A binder for this site on the RNA 2',3'-cyclic phosphodiesterase of Legionella must cover a chemically mixed surface. Aliphatic side chains and prolines on helices and strands lie among histidines, amides and charged groups, next to a loop with exposed backbone. The problem is to bury the nonpolar parts without stranding the polar ones.

Target sequence: MKPMRVFFALAMPKSTQRLLAEILASAQRYIPAAEAHWVPKENLHITLQFIPEVHINDLPQLIENVRSSLTNLSSFYLELKGMEFFPTPTHPRIISLAVGPSDCLTQLSAAIGQGIKASNYPVETRAFRGHLTLGRLRRVHQSFSLEQIKIPLIPRIWIDVIHLFESRSGKEHSNYIPLAHLELNKN

Starting binder sequence: MSERRRAERNLRIARFFYRLTEEALRYYLEHPDEPGRADKIAQLAEALGDRREELRRREEALREAERR

Structure prediction before any mutation:
């Protein structure tokens, strides 16, 4: 059987997507097209955990283990912050929005990771640092200032559900196929 | 290890994915503000048809294994 490429993520509601589209448009006016590949607004998300190859036969147990690990985690307000080069300004790979609260997001990623480990799949060993990818840099050097790109006020976002998506290659962009949703405690 | 046990496991997995896809479709039908809702409903409806066909195949495979 062909392995699946899957990720656990926070999706952006429609109202947030409209504001993110404004940020993408501003970035595209300032940054030459040769410098970056931009993510389409419908694909914008925050990845919490990624599994490059999961066997389809393991997916039922994976989902149940992750759901169990989330049992005691509460819903929270997500904050989208300023633009940054990620992972670092000196060795950037992507242009992203910083996200918070860091402790809520780290706790959430770690809980999902516990379910992944319980399913005998590896989890990234580097410390989790949440971000919302806007675009991927085409060039390894030459940087530009992000401070000139206007970012509208983005209201905080109530997060009460986590999605599991399959990532499939498309002609121009990845297609994200919903597999499951996992609810957080409301209070 | 037997052909019958493997067929039973495969059917159980196919039933799980059918239910999972049905639950995902219901989620998007009930949540109008979800991003890409119309496209995801269309994707999930197509996937649900694929899951039903997979179920049919796995039911037949179990019947074949039980005839032995």
């Amino acid at each position: 059987m062909k392995p699946m490429r899957v990720f656990f993520a926070l999706a952006m509601p429609k109202s947030t997507q409209r504001l993110l589209a404004e940020i993408l448009a501003s970035a595209q006016r300032y940054i030459p097209a040769a410098e970056a590949h931009w993510v389409p607004k419908e694909n914008l998300h925050i990845t919490l955990q990624f599994i490059p190859e999961v066997h389809i036969n393991d997916l039922p147990q994976l989902i149940e283990n992750v759901r169990s690990s989330l049992t005691n985690l509460s819903s929270f307000y997500l904050e989208l912050k300023g633009m940054e080069f990620f992972p670092t300004p000196t060795h950037p790979r992507i242009i992203s929005l910083a996200v918070g609260p860091s402790d809520c997001l780290t706790q959430l990623s770690a809980a999902i990771g516990q379910g992944i480990k319980a399913s005998n799949y590896p989890v990234e060993t580097r410390a989790f640092r949440g971000h919302l990818t806007l675009g991927r840099l085409r060039r390894v050097h030459q940087s530009f200032s992000l401070e000139q790109i206007k970012i509208p006020l983005i209201p905080r976002i109530w997060i009460d559900v986590i999605h599991l998506f399959e990532s499939r290659s498309g002609k121009e962009h990845s297609n994200y196929i919903p597999l499951a949703h996992l609810e957080l405690n409301k209070n | 290890m037997s052909e019958r046990r493997r067929a039973e496991r495969n059917l159980r997995i196919a039933r799980f994915f059918y239910r999972l896809t049905e639950e995902a479709l219901r989620y998007y039908l009930e949540h109008p503000d979800e991003p890409g809702r119309a496209d995801k409903i269309a994707q999930l409806a197509e996937a649900l048809g694929d899951r039903r066909e997979e179920l049919r195949r796995r039911e037949e495979a179990l019947r074949e294994a039980e005839r032995r």

The binder has 68 residues and presents two helices joined by a loop. All structures and binding outcomes described here are computational estimates, and none has been measured. Each variant is made from and compared with the parent, meaning the best design up to that point.

In the model, p.Phe17Met renders the binder stickier toward the target. Phe17, on the first helix, lies against target Ile56, Leu59 and Pro60, whereas methionine keeps the isoleucine and leucine and gives up the proline. A flexible, unbranched side chain may fit this aliphatic patch better than a rigid ring does. This variant becomes the parent.

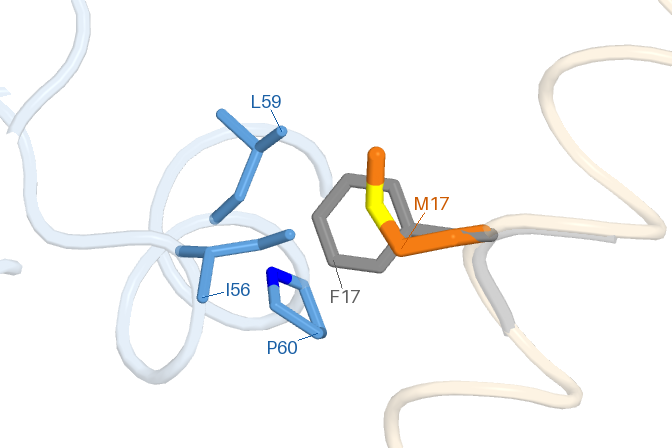
The p.Phe17Met site with target Ile56, Leu59 and Pro60, showing the old side chain in gray, the new one in orange and target residues in blue. Here and below, any dashes link polar atoms that lie close in one sampled model; the description keeps to bonds found in a majority of the models.

The modeled complex suggests that p.Phe16Val, at the adjacent position, loosens binding. Phe16 covers target Pro60 and Ile63, but valine reaches only Pro60, and binder Leu20 also loses contact with target Leu179. The short side chain probably leaves this nonpolar surface underfilled, and Phe16 is retained.

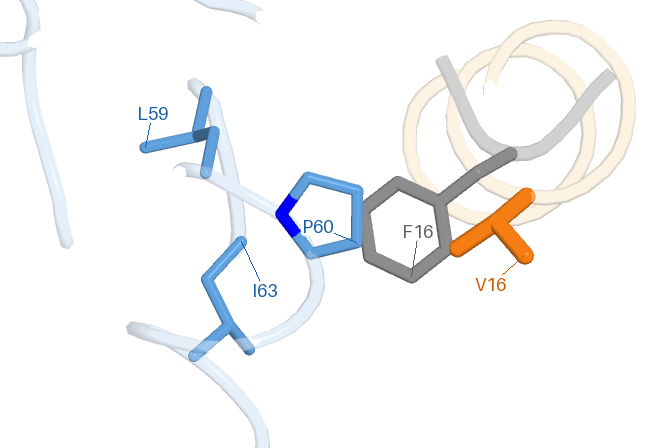
The p.Phe16Val site with target Leu59, Pro60 and Ile63.

The predicted affinity of the p.Gln43Lys variant comes out about even with the parent's. Gln43, on the second helix, only grazes target Tyr176, Ile177 and Pro178. Lysine forms a hydrogen bond to target Asn175, while the one between binder Glu34 and target His163 disappears. These changes may offset each other, or both may matter little. The parent is unchanged.

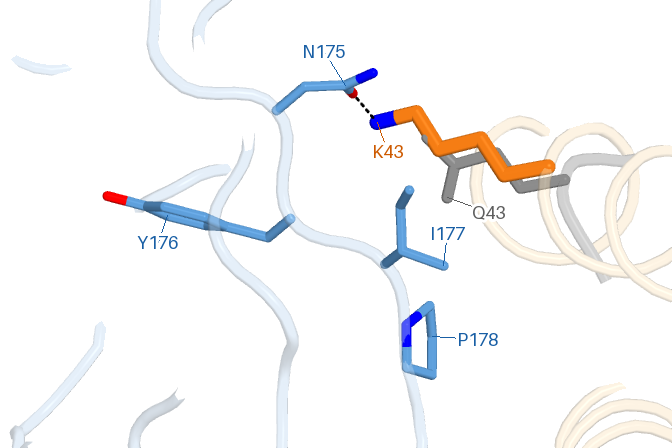
The p.Gln43Lys site with target Asn175, Tyr176, Ile177 and Pro178.

With p.Lys40Phe, the binder is expected to underperform the parent. Lysine and phenylalanine at this second-helix position both rest against target Phe165 and Pro178, so the contacts do not explain the decline. One possibility is that lysine suits the site by combining a nonpolar stem with a charged tip. Lys40 stays.

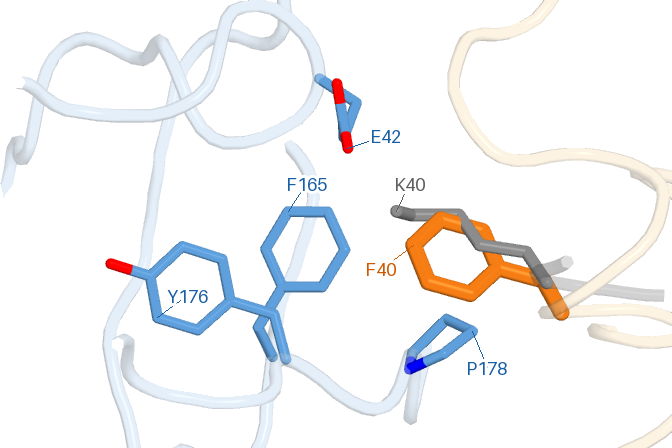
The p.Lys40Phe site with target Glu42, Phe165, Tyr176 and Pro178.

For predicted binding, the loop replacement p.Asp33Glu is inconsequential. Either residue forms a backbone-to-backbone hydrogen bond with target Lys14, an interaction that gains nothing obvious from a longer acidic side chain. The replacement is not carried forward.

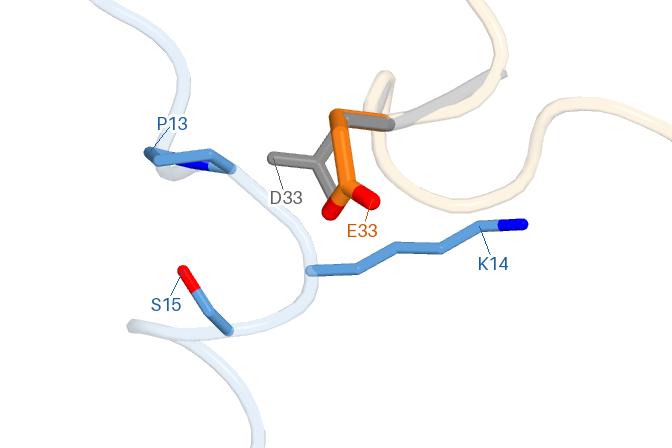
The p.Asp33Glu site with target Pro13, Lys14 and Ser15.

The p.Tyr27Phe variant is modeled to associate with the target about as readily as the parent. Both rings, late in the first helix, lie against Val161, His163 and His181 on the target's strands. The tyrosine hydroxyl therefore appears dispensable, although removing it brings no advantage and the parent stands.

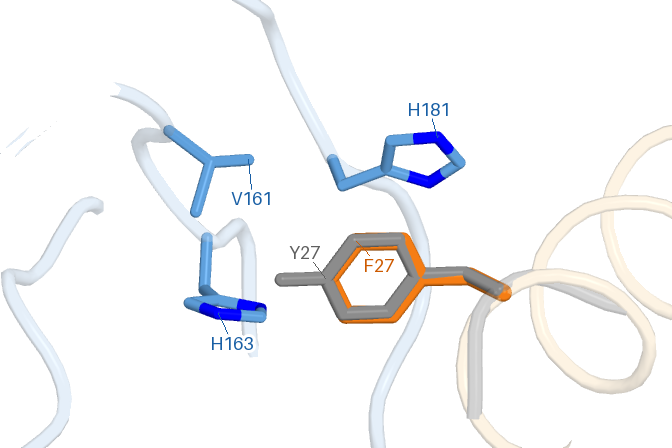
The p.Tyr27Phe site with target Val161, His163 and His181.

In the model, p.Asp33Gly leaves the binder no more or less sticky toward the target. The backbone hydrogen bond to target Lys14 survives complete removal of the side chain, which suggests that the carboxylate contributes little despite the nearby lysine. The parent keeps Asp33.

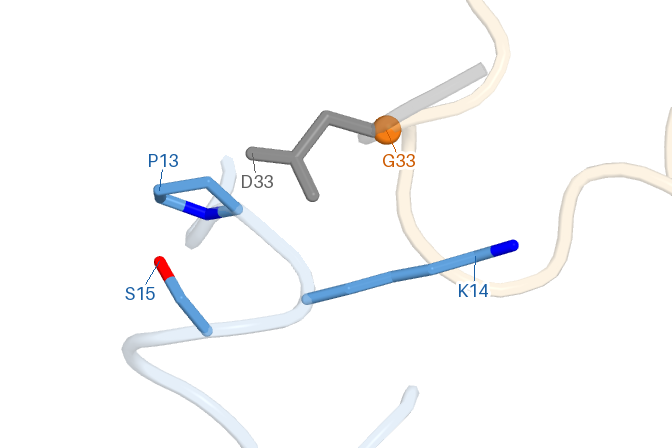
The p.Asp33Gly site with target Pro13, Lys14 and Ser15.

The computed complex indicates that p.Ile13Val tightens binding. Ile13, on the first helix, contacts target Asn57, and valine keeps that contact while adding target Ile56. Because the smaller residue gains a partner, trimming the side chain may let the two helical surfaces settle together more closely. This variant, carrying Val13 and Met17, becomes the parent.

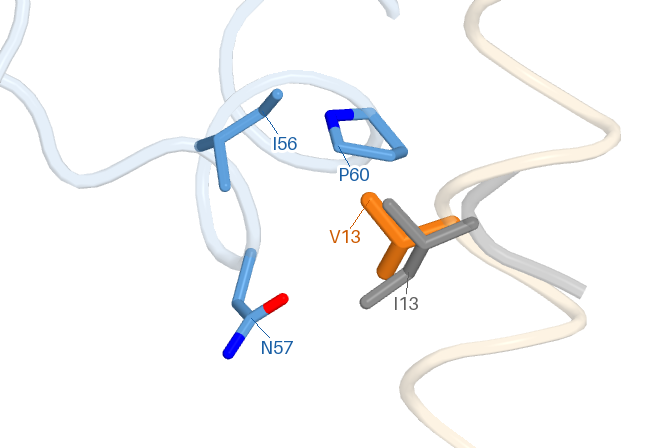
The p.Ile13Val site with target Ile56, Asn57 and Pro60.

The predicted affinity of the variant combining p.Leu44Phe and p.Arg51Trp comes out far behind the parent's. In the parent's second helix, Leu44 sits against target Pro178 and Arg51 just brushes target Leu179. The variant cannot be placed reliably on the target, so its contacts are unknown. Added aromatic bulk may prevent this helix from seating, but the effect cannot be assigned to either replacement, and both are dropped.

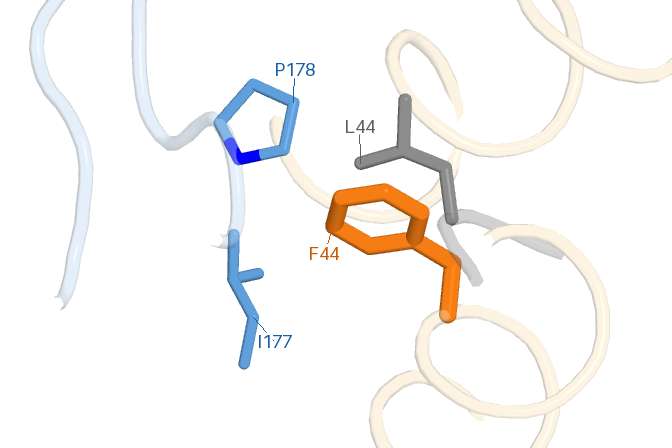
The p.Leu44Phe site with target Ile177 and Pro178.

With p.Tyr27Trp and p.Pro35Gly together, the binder is expected to outbind the parent. Tryptophan keeps the tyrosine's contacts with target Val161 and His181 but not with His163. In the loop, Pro35 lies against target Ala11, Met12 and Gln17, whereas glycine forms a backbone-to-backbone hydrogen bond with Met12. Elsewhere, binder Tyr28 gains contact with target His181, and binder Lys40 leaves target Phe165.

Glycine offers flexibility and an amide hydrogen that proline lacks, which could help the loop pair with the target backbone, and the indole offers a broader face for packing. Neither replacement is tested alone, so the gain belongs to the pair, and both enter the parent.

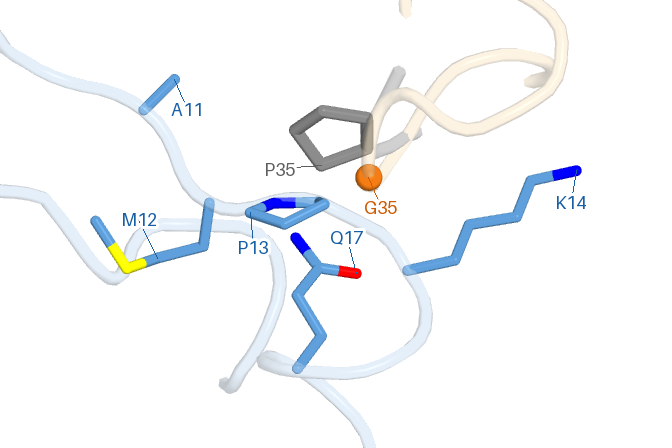
The p.Pro35Gly site with target Ala11, Met12, Pro13, Lys14 and Gln17.

For computed binding, p.Gln43Leu makes no appreciable difference. In this parent Gln43 rests against target Ile177. Leucine contacts target Asn175 instead, and binder Lys40 regains target Phe165. With amide, basic and aliphatic side chains performing alike, position 43 seems permissive, and glutamine is kept.

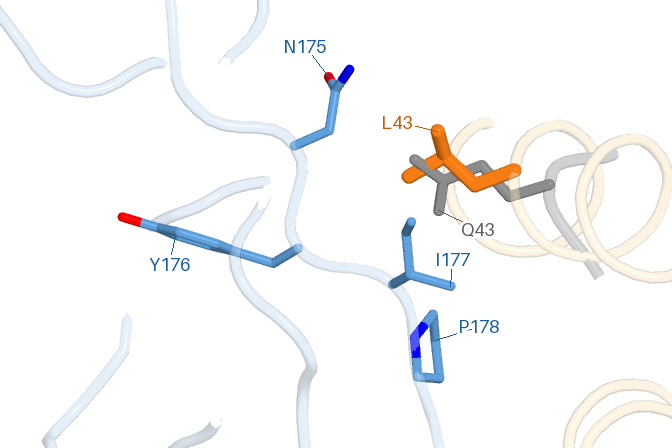
The p.Gln43Leu site with target Asn175, Tyr176, Ile177 and Pro178.

The p.Glu34Met variant is predicted to associate as readily as the parent. Glu34, in the loop, now only skims target Ala11 through Lys14 and His163, while methionine makes firmer contact with Ala11, Pro13 and His163. The added packing brings no net benefit, and the negative charge appears unnecessary. The replacement is not adopted.

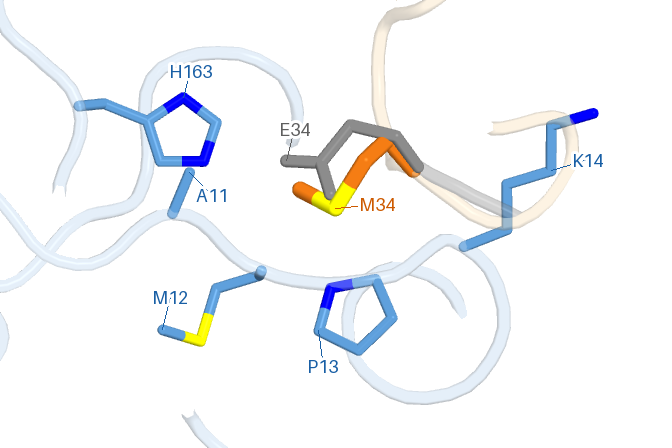
The p.Glu34Met site with target Ala11, Met12, Pro13, Lys14 and His163.

In the model, p.Arg9Gln makes the binder neither more nor less sticky. Arg9, early in the first helix, has only a marginal contact with target Asn57, and glutamine has no persistent partner. The position probably lies outside the working interface, and the parent is unchanged.

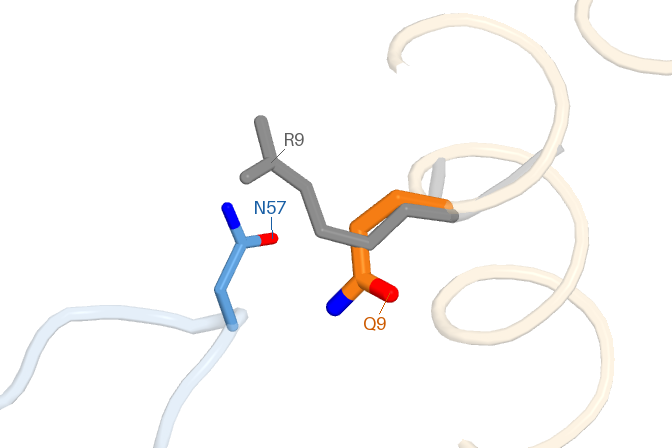
The p.Arg9Gln site with target Asn57.

The modeled complex suggests that p.Arg37Glu weakens binding. Arg37, at the start of the second helix, has a glancing contact with target Lys14. Glutamate turns this into a salt bridge, but binder Tyr28 loses contact with target His181. An exposed ion pair often yields little because both partners must shed water, and here it may not repay the lost packing. Arg37 is retained.

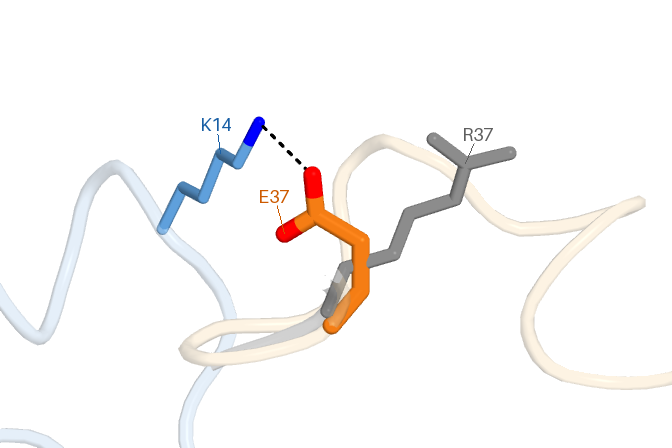
The p.Arg37Glu site with target Lys14.

The predicted affinity of the p.Glu34Asp variant falls behind the parent's. Aspartate remains loosely associated with target Ala11 through Lys14 but no longer reaches His163. Since methionine is tolerated here and does reach the histidine, length may matter more than charge, although the lost contact is faint and an effect on loop shape is also possible. Glu34 stays.

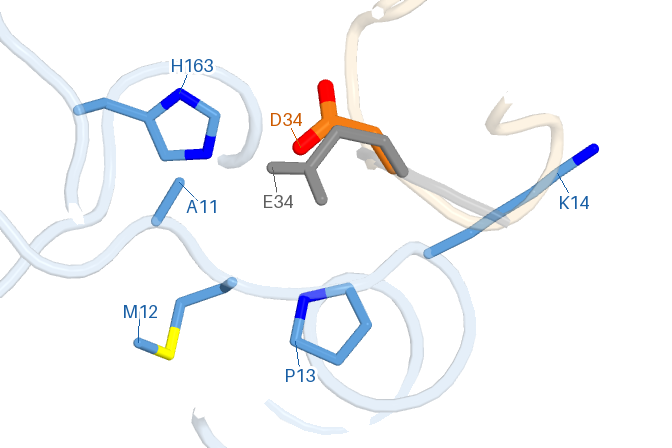
The p.Glu34Asp site with target Ala11, Met12, Pro13, Lys14 and His163.

With p.Asp33Trp, the binder is expected to bind less well than the parent. The backbone hydrogen bond to target Lys14 persists and the indole finds no new partner, while binder Tyr28 again separates from target His181. Glutamate and glycine are tolerated here in an earlier parent, so the likely difficulty is bulk that disturbs the loop and the adjoining helix end. The replacement is discarded.

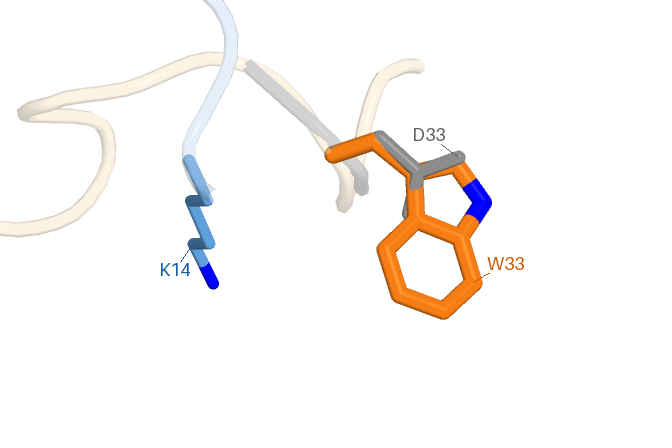
The p.Asp33Trp site with target Lys14.

For predicted binding, the combination of p.Asn10Ile and p.Tyr28His, both on the first helix, is harmful. Asn10 lightly contacts target Asn57, and isoleucine has no lasting contact. Tyr28 spans target Pro178 and His181, whereas the smaller histidine keeps only Pro178. Binder Lys40 also gains target Phe165 but loses its hydrogen bond to the backbone of target Tyr176. Reduced aromatic coverage is a plausible cause, but the two replacements are not tested separately. Neither is kept.

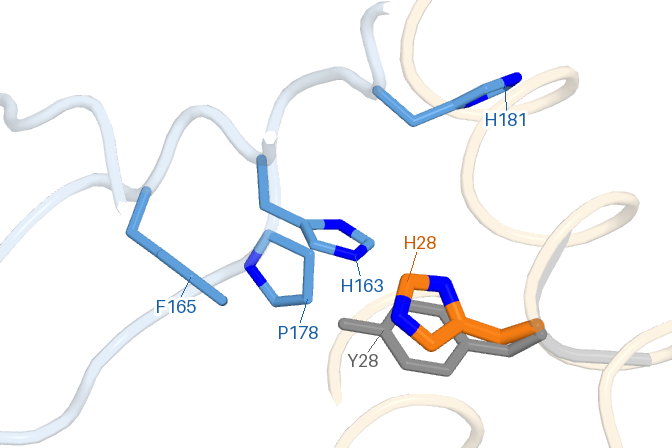
The p.Tyr28His site with target His163, Phe165, Pro178 and His181.

The best design overall carries p.Ile13Val, p.Phe17Met, p.Tyr27Trp and p.Pro35Gly. It is predicted to bind far better than the starting design, and its interface is modeled with confidence.

Final binder sequence: MSERRRAERNLRVARFMYRLTEEALRWYLEHPDEGGRADKIAQLAEALGDRREELRRREEALREAERR

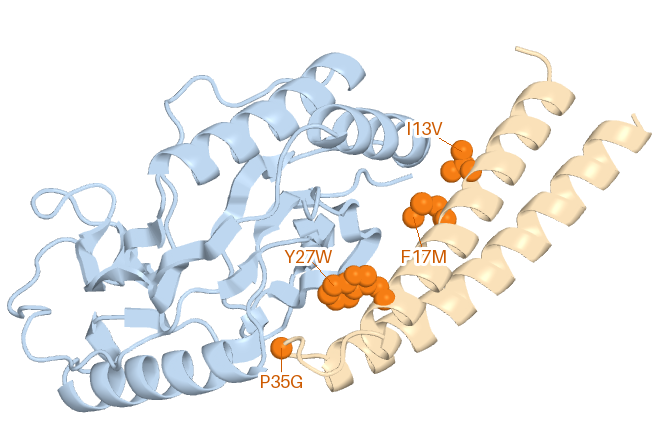
The whole final complex, with the target in pale blue, the binder in pale orange and side chains that differ from the start as orange spheres.

Against the target's helical patch from Ile56 to Ile63, the predictions favor nonpolar side chains sized to each position: a compact valine at binder position 13, a flexible methionine at 17 and a full aromatic ring at 16, with Leu20 bridging to target Leu179. On the strands, they favor aromatic residues at binder positions 27 and 28, covering target Val161, Pro178 and His181. The contact between binder Tyr28 and target His181 appears with one predicted improvement and vanishes in several declines, so it seems worth preserving. Binder Lys40 and Leu44 also cover target Pro178, and the lysine hydrogen-bonds to the backbone of target Tyr176.

The binder's loop region works mainly through its backbone, with Pro32 and Asp33 bonding to target Lys14, Gly35 to target Met12 and Gly36 to target Gln17. Glycine at 35 is favored in combination with tryptophan at 27, while positions 9 and 43 tolerate the changes tried. The predictions disfavor shortening binder Phe16 or Glu34, tryptophan at 33, phenylalanine at 40, glutamate at 37 despite its salt bridge, and the pairing of Ile10 with His28. They weigh most heavily against adding aromatic bulk at positions 44 and 51 together.